Q: The target is a ribosomal protein eL8/eL30/eS12/Gadd45 domain-containing protein from Eubacteriales.

Target sequence: MGTPDRTLGALGLCAKARALVCGTPMICEALAGRRKPRLTVLAADNSAATDKRLEDKCRYYGVPTVRIAQDGEALARAVGKSGRLAAVAVTDENLCRLVRSTLDTRNENHNT

Starting minibinder: MFEEFYEAARRLPPEELIRRVERGIREGSPSARYEYLFVLEYGGENIPPERKRRAVRRAERLIEEAERR

This is the structural model for those sequences.
Amino acid sequence: MGTPDRTLGALGLCAKARALVCGTPMICEALAGRRKPRLTVLAADNSAATDKRLEDKCRYYGVPTVRIAQDGEALARAVGKSGRLAAVAVTDENLCRLVRSTLDTRNENHNT
Amino acid sequence: MFEEFYEAARRLPPEELIRRVERGIREGSPSARYEYLFVLEYGGENIPPERKRRAVRRAERLIEEAERR
């Protein structure tokens, strides 16, 4: 069973904290609404059209996007969903910072 | 910074790390509680796996209890 990836682990905690929006339709709805995403995370294996649609929409609302190394099946599993997810969005500013910290290689060394 | 506690956690005895995490959860802001849980899960490398699983489940219950108040 091994230790899960730190980024996927952090996203799982976002889901438990109810600070995660899962799936393209829900993310698009959240971008236009009151529960503003702070960061959108894209799976590694999306079609170019899916990535472009999400990236364009997020850019319009000023929300950064990042792509992770894991595919949509791994992303879904990490956040407690079945099947496959193209993307999730983090809605809490502090947990967004946690997720971002797992994406920077400098976090393997001391950083104050 | 969160990384400083994360680094220190790798050197703490399991019982001390668990105690500090549980205190942080009880006293912390809503998002801070999940940061403490992250440290336990990913910074507690010296904790035997079964003990870690139980400590994580207990920490999760503490978070749920704090959120219900």

A: All structures and outcomes here are computed predictions, untested by experiment.

Q: The first round makes F2Y in binder helix 1 and E35Q in helix 3. The starting design has no reliable placement, so their original contacts are unknown. Would you expect the pair to help engagement?

A: Yes, it should help, and this becomes the current lead. Gln35 hydrogen-bonds to the backbone of target Asn94, while Tyr2 makes no consistent contact. That bond may anchor the binder, but neither mutation can take sole credit.

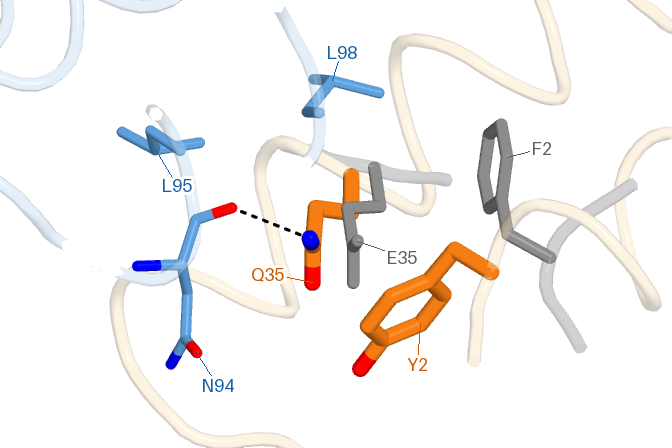
F2Y and E35Q with target Asn94, Leu95 and Leu98; old side chains are gray, new ones orange and target residues blue. Throughout, dashed lines are the polar contacts of just the one model drawn; the discussion ignores those that don't recur across predictions.

Q: Binder Glu67, in helix 4, grazes target Arg18. Is E67I an improvement?

A: No, it's a predicted step backward. The binder's position becomes uncertain, perhaps because a weak attraction to arginine is lost.

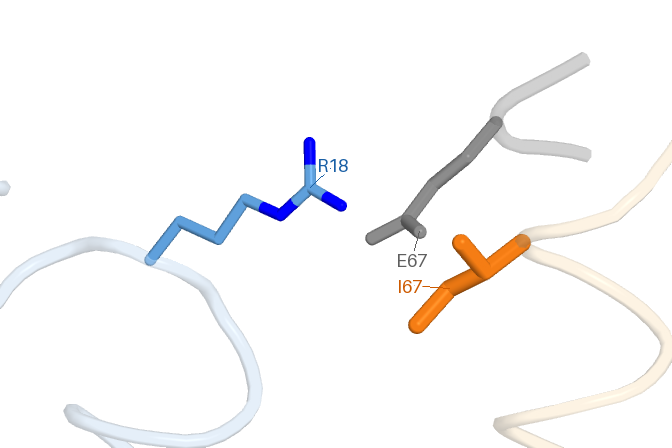
E67I with target Arg18.

Q: In helix 3, binder Tyr34 lies against target Leu13, Lys16 and Ala17, hydrogen-bonding to the Lys16 backbone. Binder Phe38 rests on target Arg6, Ala10, Leu13, Leu98 and Thr102. What is the verdict on Y34I with F38Y?

A: Much looser, by prediction, with no dependable placement. Isoleucine cannot supply tyrosine's hydrogen bond, and a hydroxyl at 38 may suit its largely nonpolar surroundings poorly. Either could be responsible.

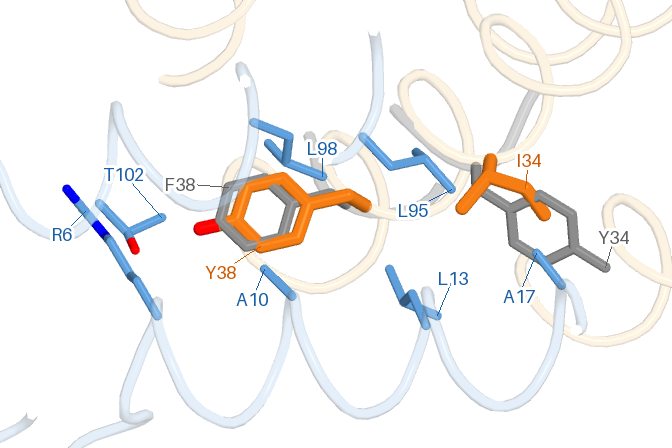
Y34I and F38Y with target Ala10, Leu13, Ala17 and Leu98.

Q: Binder Tyr42, in helix 3, covers target Arg6 and Gly9. Is Y42N, together with E67D near target Arg18, expected to increase affinity?

A: No, a large decrease is expected, and the docking becomes unclear. Both side chains shorten; losing the ring's broad contact plausibly matters more.

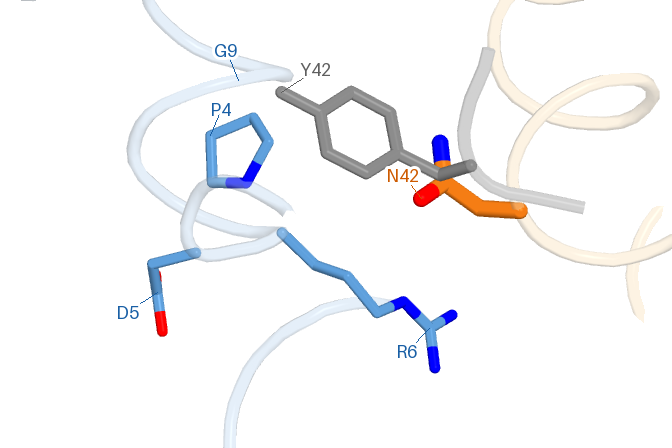
Y42N with target Arg6 and Gly9.

Q: Binder Ser31, in helix 3, hydrogen-bonds to target Asn94 and touches Leu95. Should S31A help?

A: No, it should hinder engagement. No clear arrangement emerges, probably because alanine lacks the hydrogen-bonding hydroxyl.

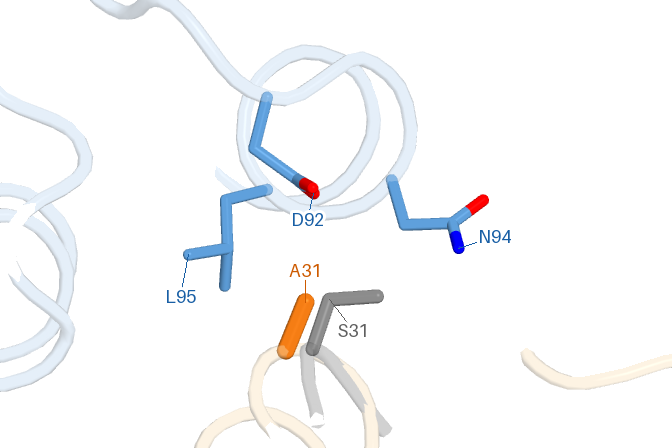
S31A with target Asp92, Asn94 and Leu95.

Q: Binder Tyr6, in helix 1, leans on target Arg6. Does Y6Q improve on the current lead?

A: No, it's predicted to be on par, and is not kept. Gln6 only brushes the arginine. Binder Tyr42 gains a backbone hydrogen bond with target Arg6, while Tyr34 loses its bond to target Lys16, so the changes may offset each other.

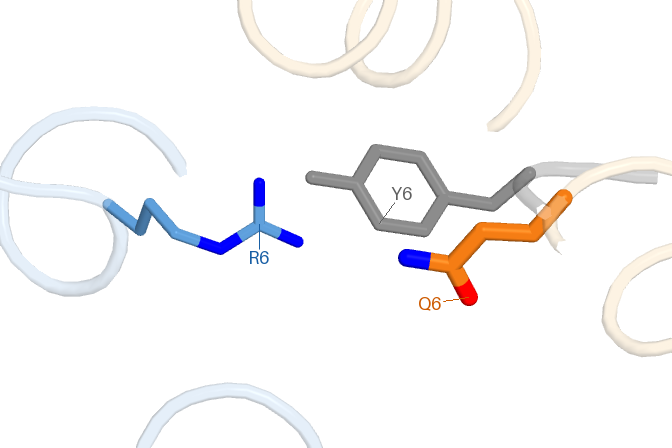
Y6Q with target Arg6.

Q: Y42Q alone replaces the ring over target Arg6 and Gly9. Tighter, looser or the same?

A: Much looser in the prediction, with no settled position. Like asparagine, glutamine probably cannot match a flat ring's fit over the surface that glycine leaves open.

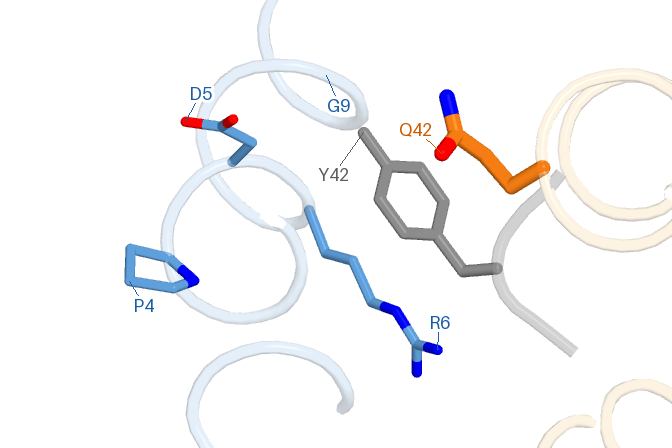
Y42Q with target Arg6 and Gly9.

Q: Is E67Y, at the binder's light contact with target Arg18, expected to raise affinity?

A: No, a decrease is expected, and the placement turns uncertain. Isoleucine and tyrosine both remove a negative charge, though so faint a contact explains little.

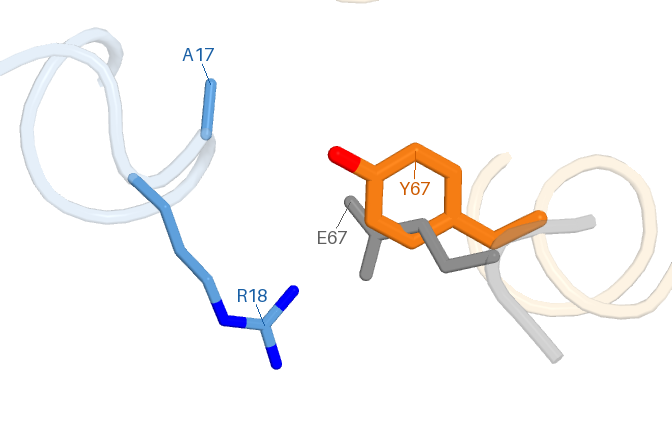
E67Y with target Ala17 and Arg18.

Q: Binder Glu41, in helix 3, has no consistent target contact. Would you expect E41K to help?

A: Yes, it should help, and it joins the current lead. Lys41 has no lasting contact either, so the contacts leave this gain unexplained.

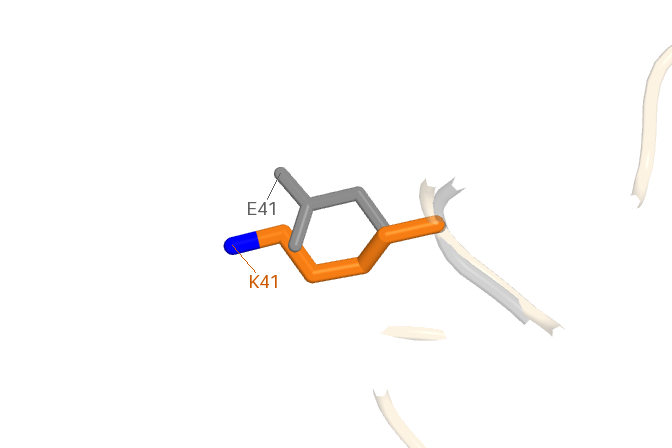
E41K, with no target residue close enough to draw.

Q: Binder Phe5, in helix 1, also lacks a regular target contact. Is F5L an improvement?

A: Yes, a large predicted improvement, and it is carried forward. Leu5 makes no stable contact itself, but binder Ser31 gains a hydrogen bond to target Asp92. Leucine may let the binder's helices settle into a better presentation of helix 3.

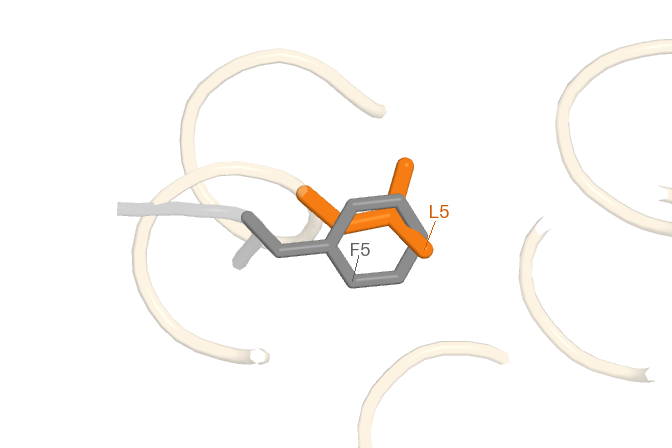
F5L, with no target residue near enough to show.

Q: Binder Glu3, in helix 1, forms a salt bridge with target Arg97, while the binder's loop residue Asn46 has no persistent contact. What is the verdict on E3D with N46G?

A: Predicted binding is much looser. Neither new residue holds onto the target. Aspartate may be too short for the bridge, although glycine could also loosen the loop.

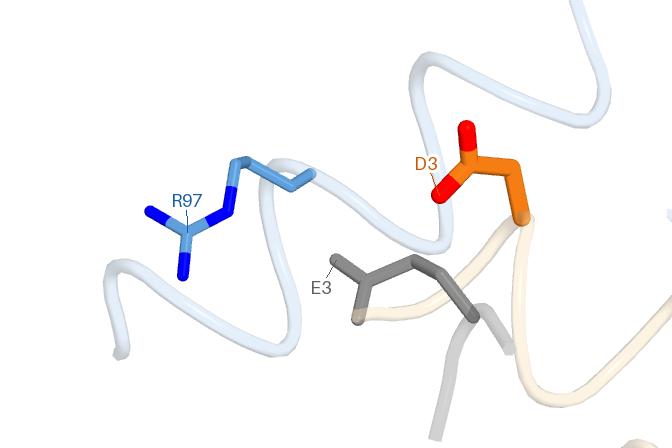
E3D with target Arg97.

Q: Is F38M expected to increase affinity, replacing the binder ring amid target Arg6, Ala10, Leu13, Leu98 and Thr102?

A: No, a large decrease is expected, with no trustworthy placement. Methionine is hydrophobic too, so the ring's shape and rigidity probably matter.

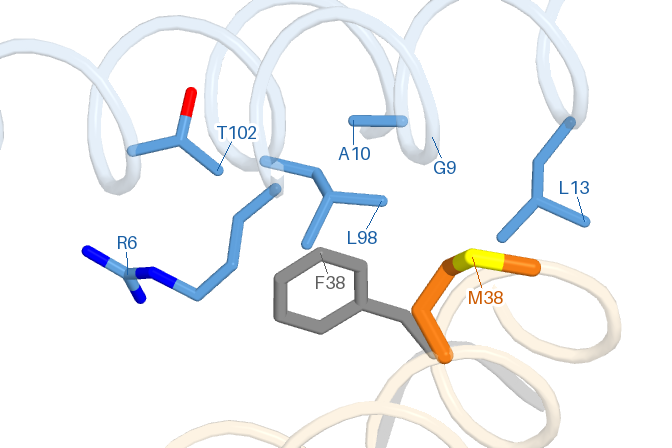
F38M, laid onto the earlier design's pose, with target Ala10, Leu13, Leu98 and Thr102.

Q: Binder Tyr6 now hydrogen-bonds to target Arg6. Should Y6D help, combined with F38L in the patch around target Leu13 and Leu98?

A: No, the pair should greatly hinder engagement, and the docking is unresolved. Leucine may underfill the space phenylalanine occupies, but Asp6 could share the blame.

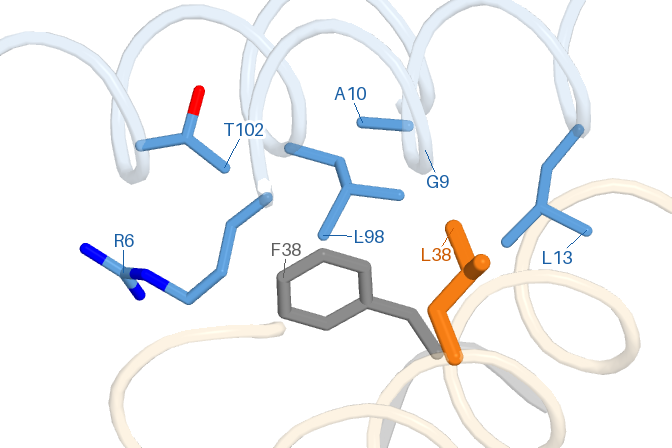
F38L, laid onto the earlier design's pose, with target Ala10, Leu13 and Leu98.

Q: Is F38E, at that same patch, an improvement?

A: No, it's a large predicted step backward, again without a definite position. Despite target Arg6 nearby, glutamate would probably put a charge among nonpolar groups while giving up the ring.

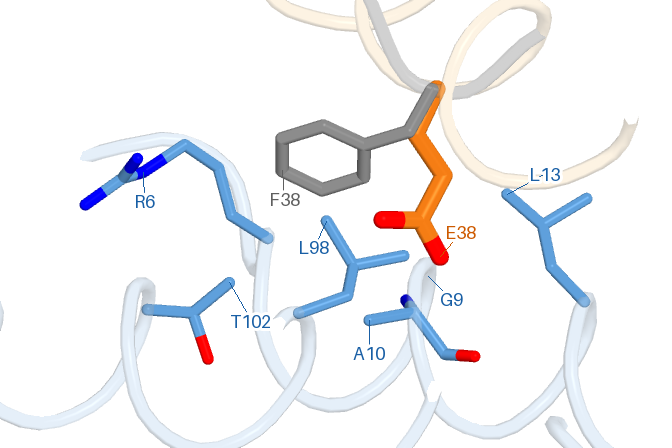
F38E, laid onto the earlier design's pose, with target Arg6, Leu13 and Leu98.

Q: In the current lead, binder Tyr2 sits against target Leu98. Does Y2F make binding tighter, looser or the same?

A: Looser, as modelled. Phe2 still meets Leu98, so the hydroxyl appears useful, though the contacts don't show why.

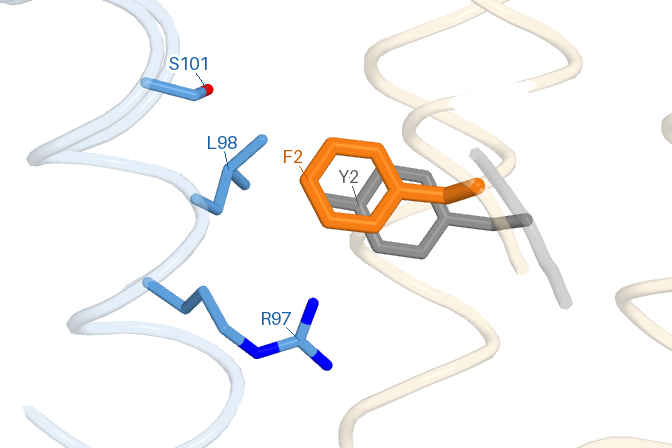
Y2F with target Arg97, Leu98 and Ser101.

Q: Binder Gln35 hydrogen-bonds to the backbone of target Asn94. Is Q35N expected to increase affinity?

A: No, a large decrease is expected. Asn35 only skims target Asn94, Leu95 and Leu98. One carbon shorter, its amide apparently cannot reach that backbone.

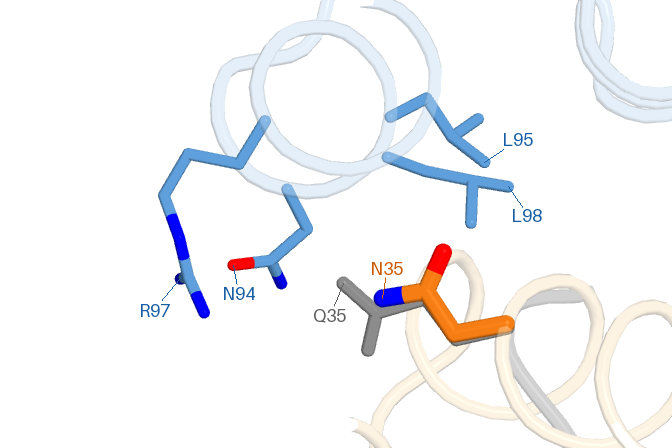
Q35N with target Asn94, Leu95 and Leu98.

Q: Which design is best overall?

A: The one carrying F2Y, F5L, E35Q and E41K. It is predicted to bind far better than the start, with a confidently modelled interface.

Final sequence: MYEELYEAARRLPPEELIRRVERGIREGSPSARYQYLFVLKYGGENIPPERKRRAVRRAERLIEEAERR

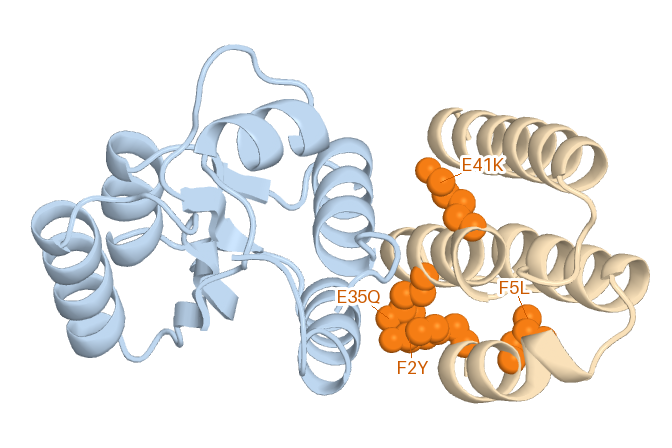
The final complex, with the target pale blue, the binder pale orange and side chains that differ from the start as orange spheres.

Q: What does this target want from a binder?

A: The predictions favor an aromatic face on binder helix 3: Phe38 in the patch around target Ala10, Leu13 and Leu98, Tyr42 over Arg6 and Gly9, and Tyr34 along Leu13, Lys16 and Ala17. Binder Leu37 adds packing on target Leu13.

Around that face, they favor polar groups with the right reach: binder Ser31 to target Asp92 and Asn94, and Gln35 to the Asn94 backbone. Binder Glu3 and Glu60 form salt bridges with target Arg97 and Lys16, respectively, though neither is tested alone.

Elsewhere on the binder, Tyr2, Leu5 and Glu67 are preferred, as is Lys41 despite ending up near the like charge of target Lys16. Position 6 tolerates glutamine. The predictions argue against replacing the rings at 38 and 42, shortening Gln35, or removing the hydroxyls at 2 and 31.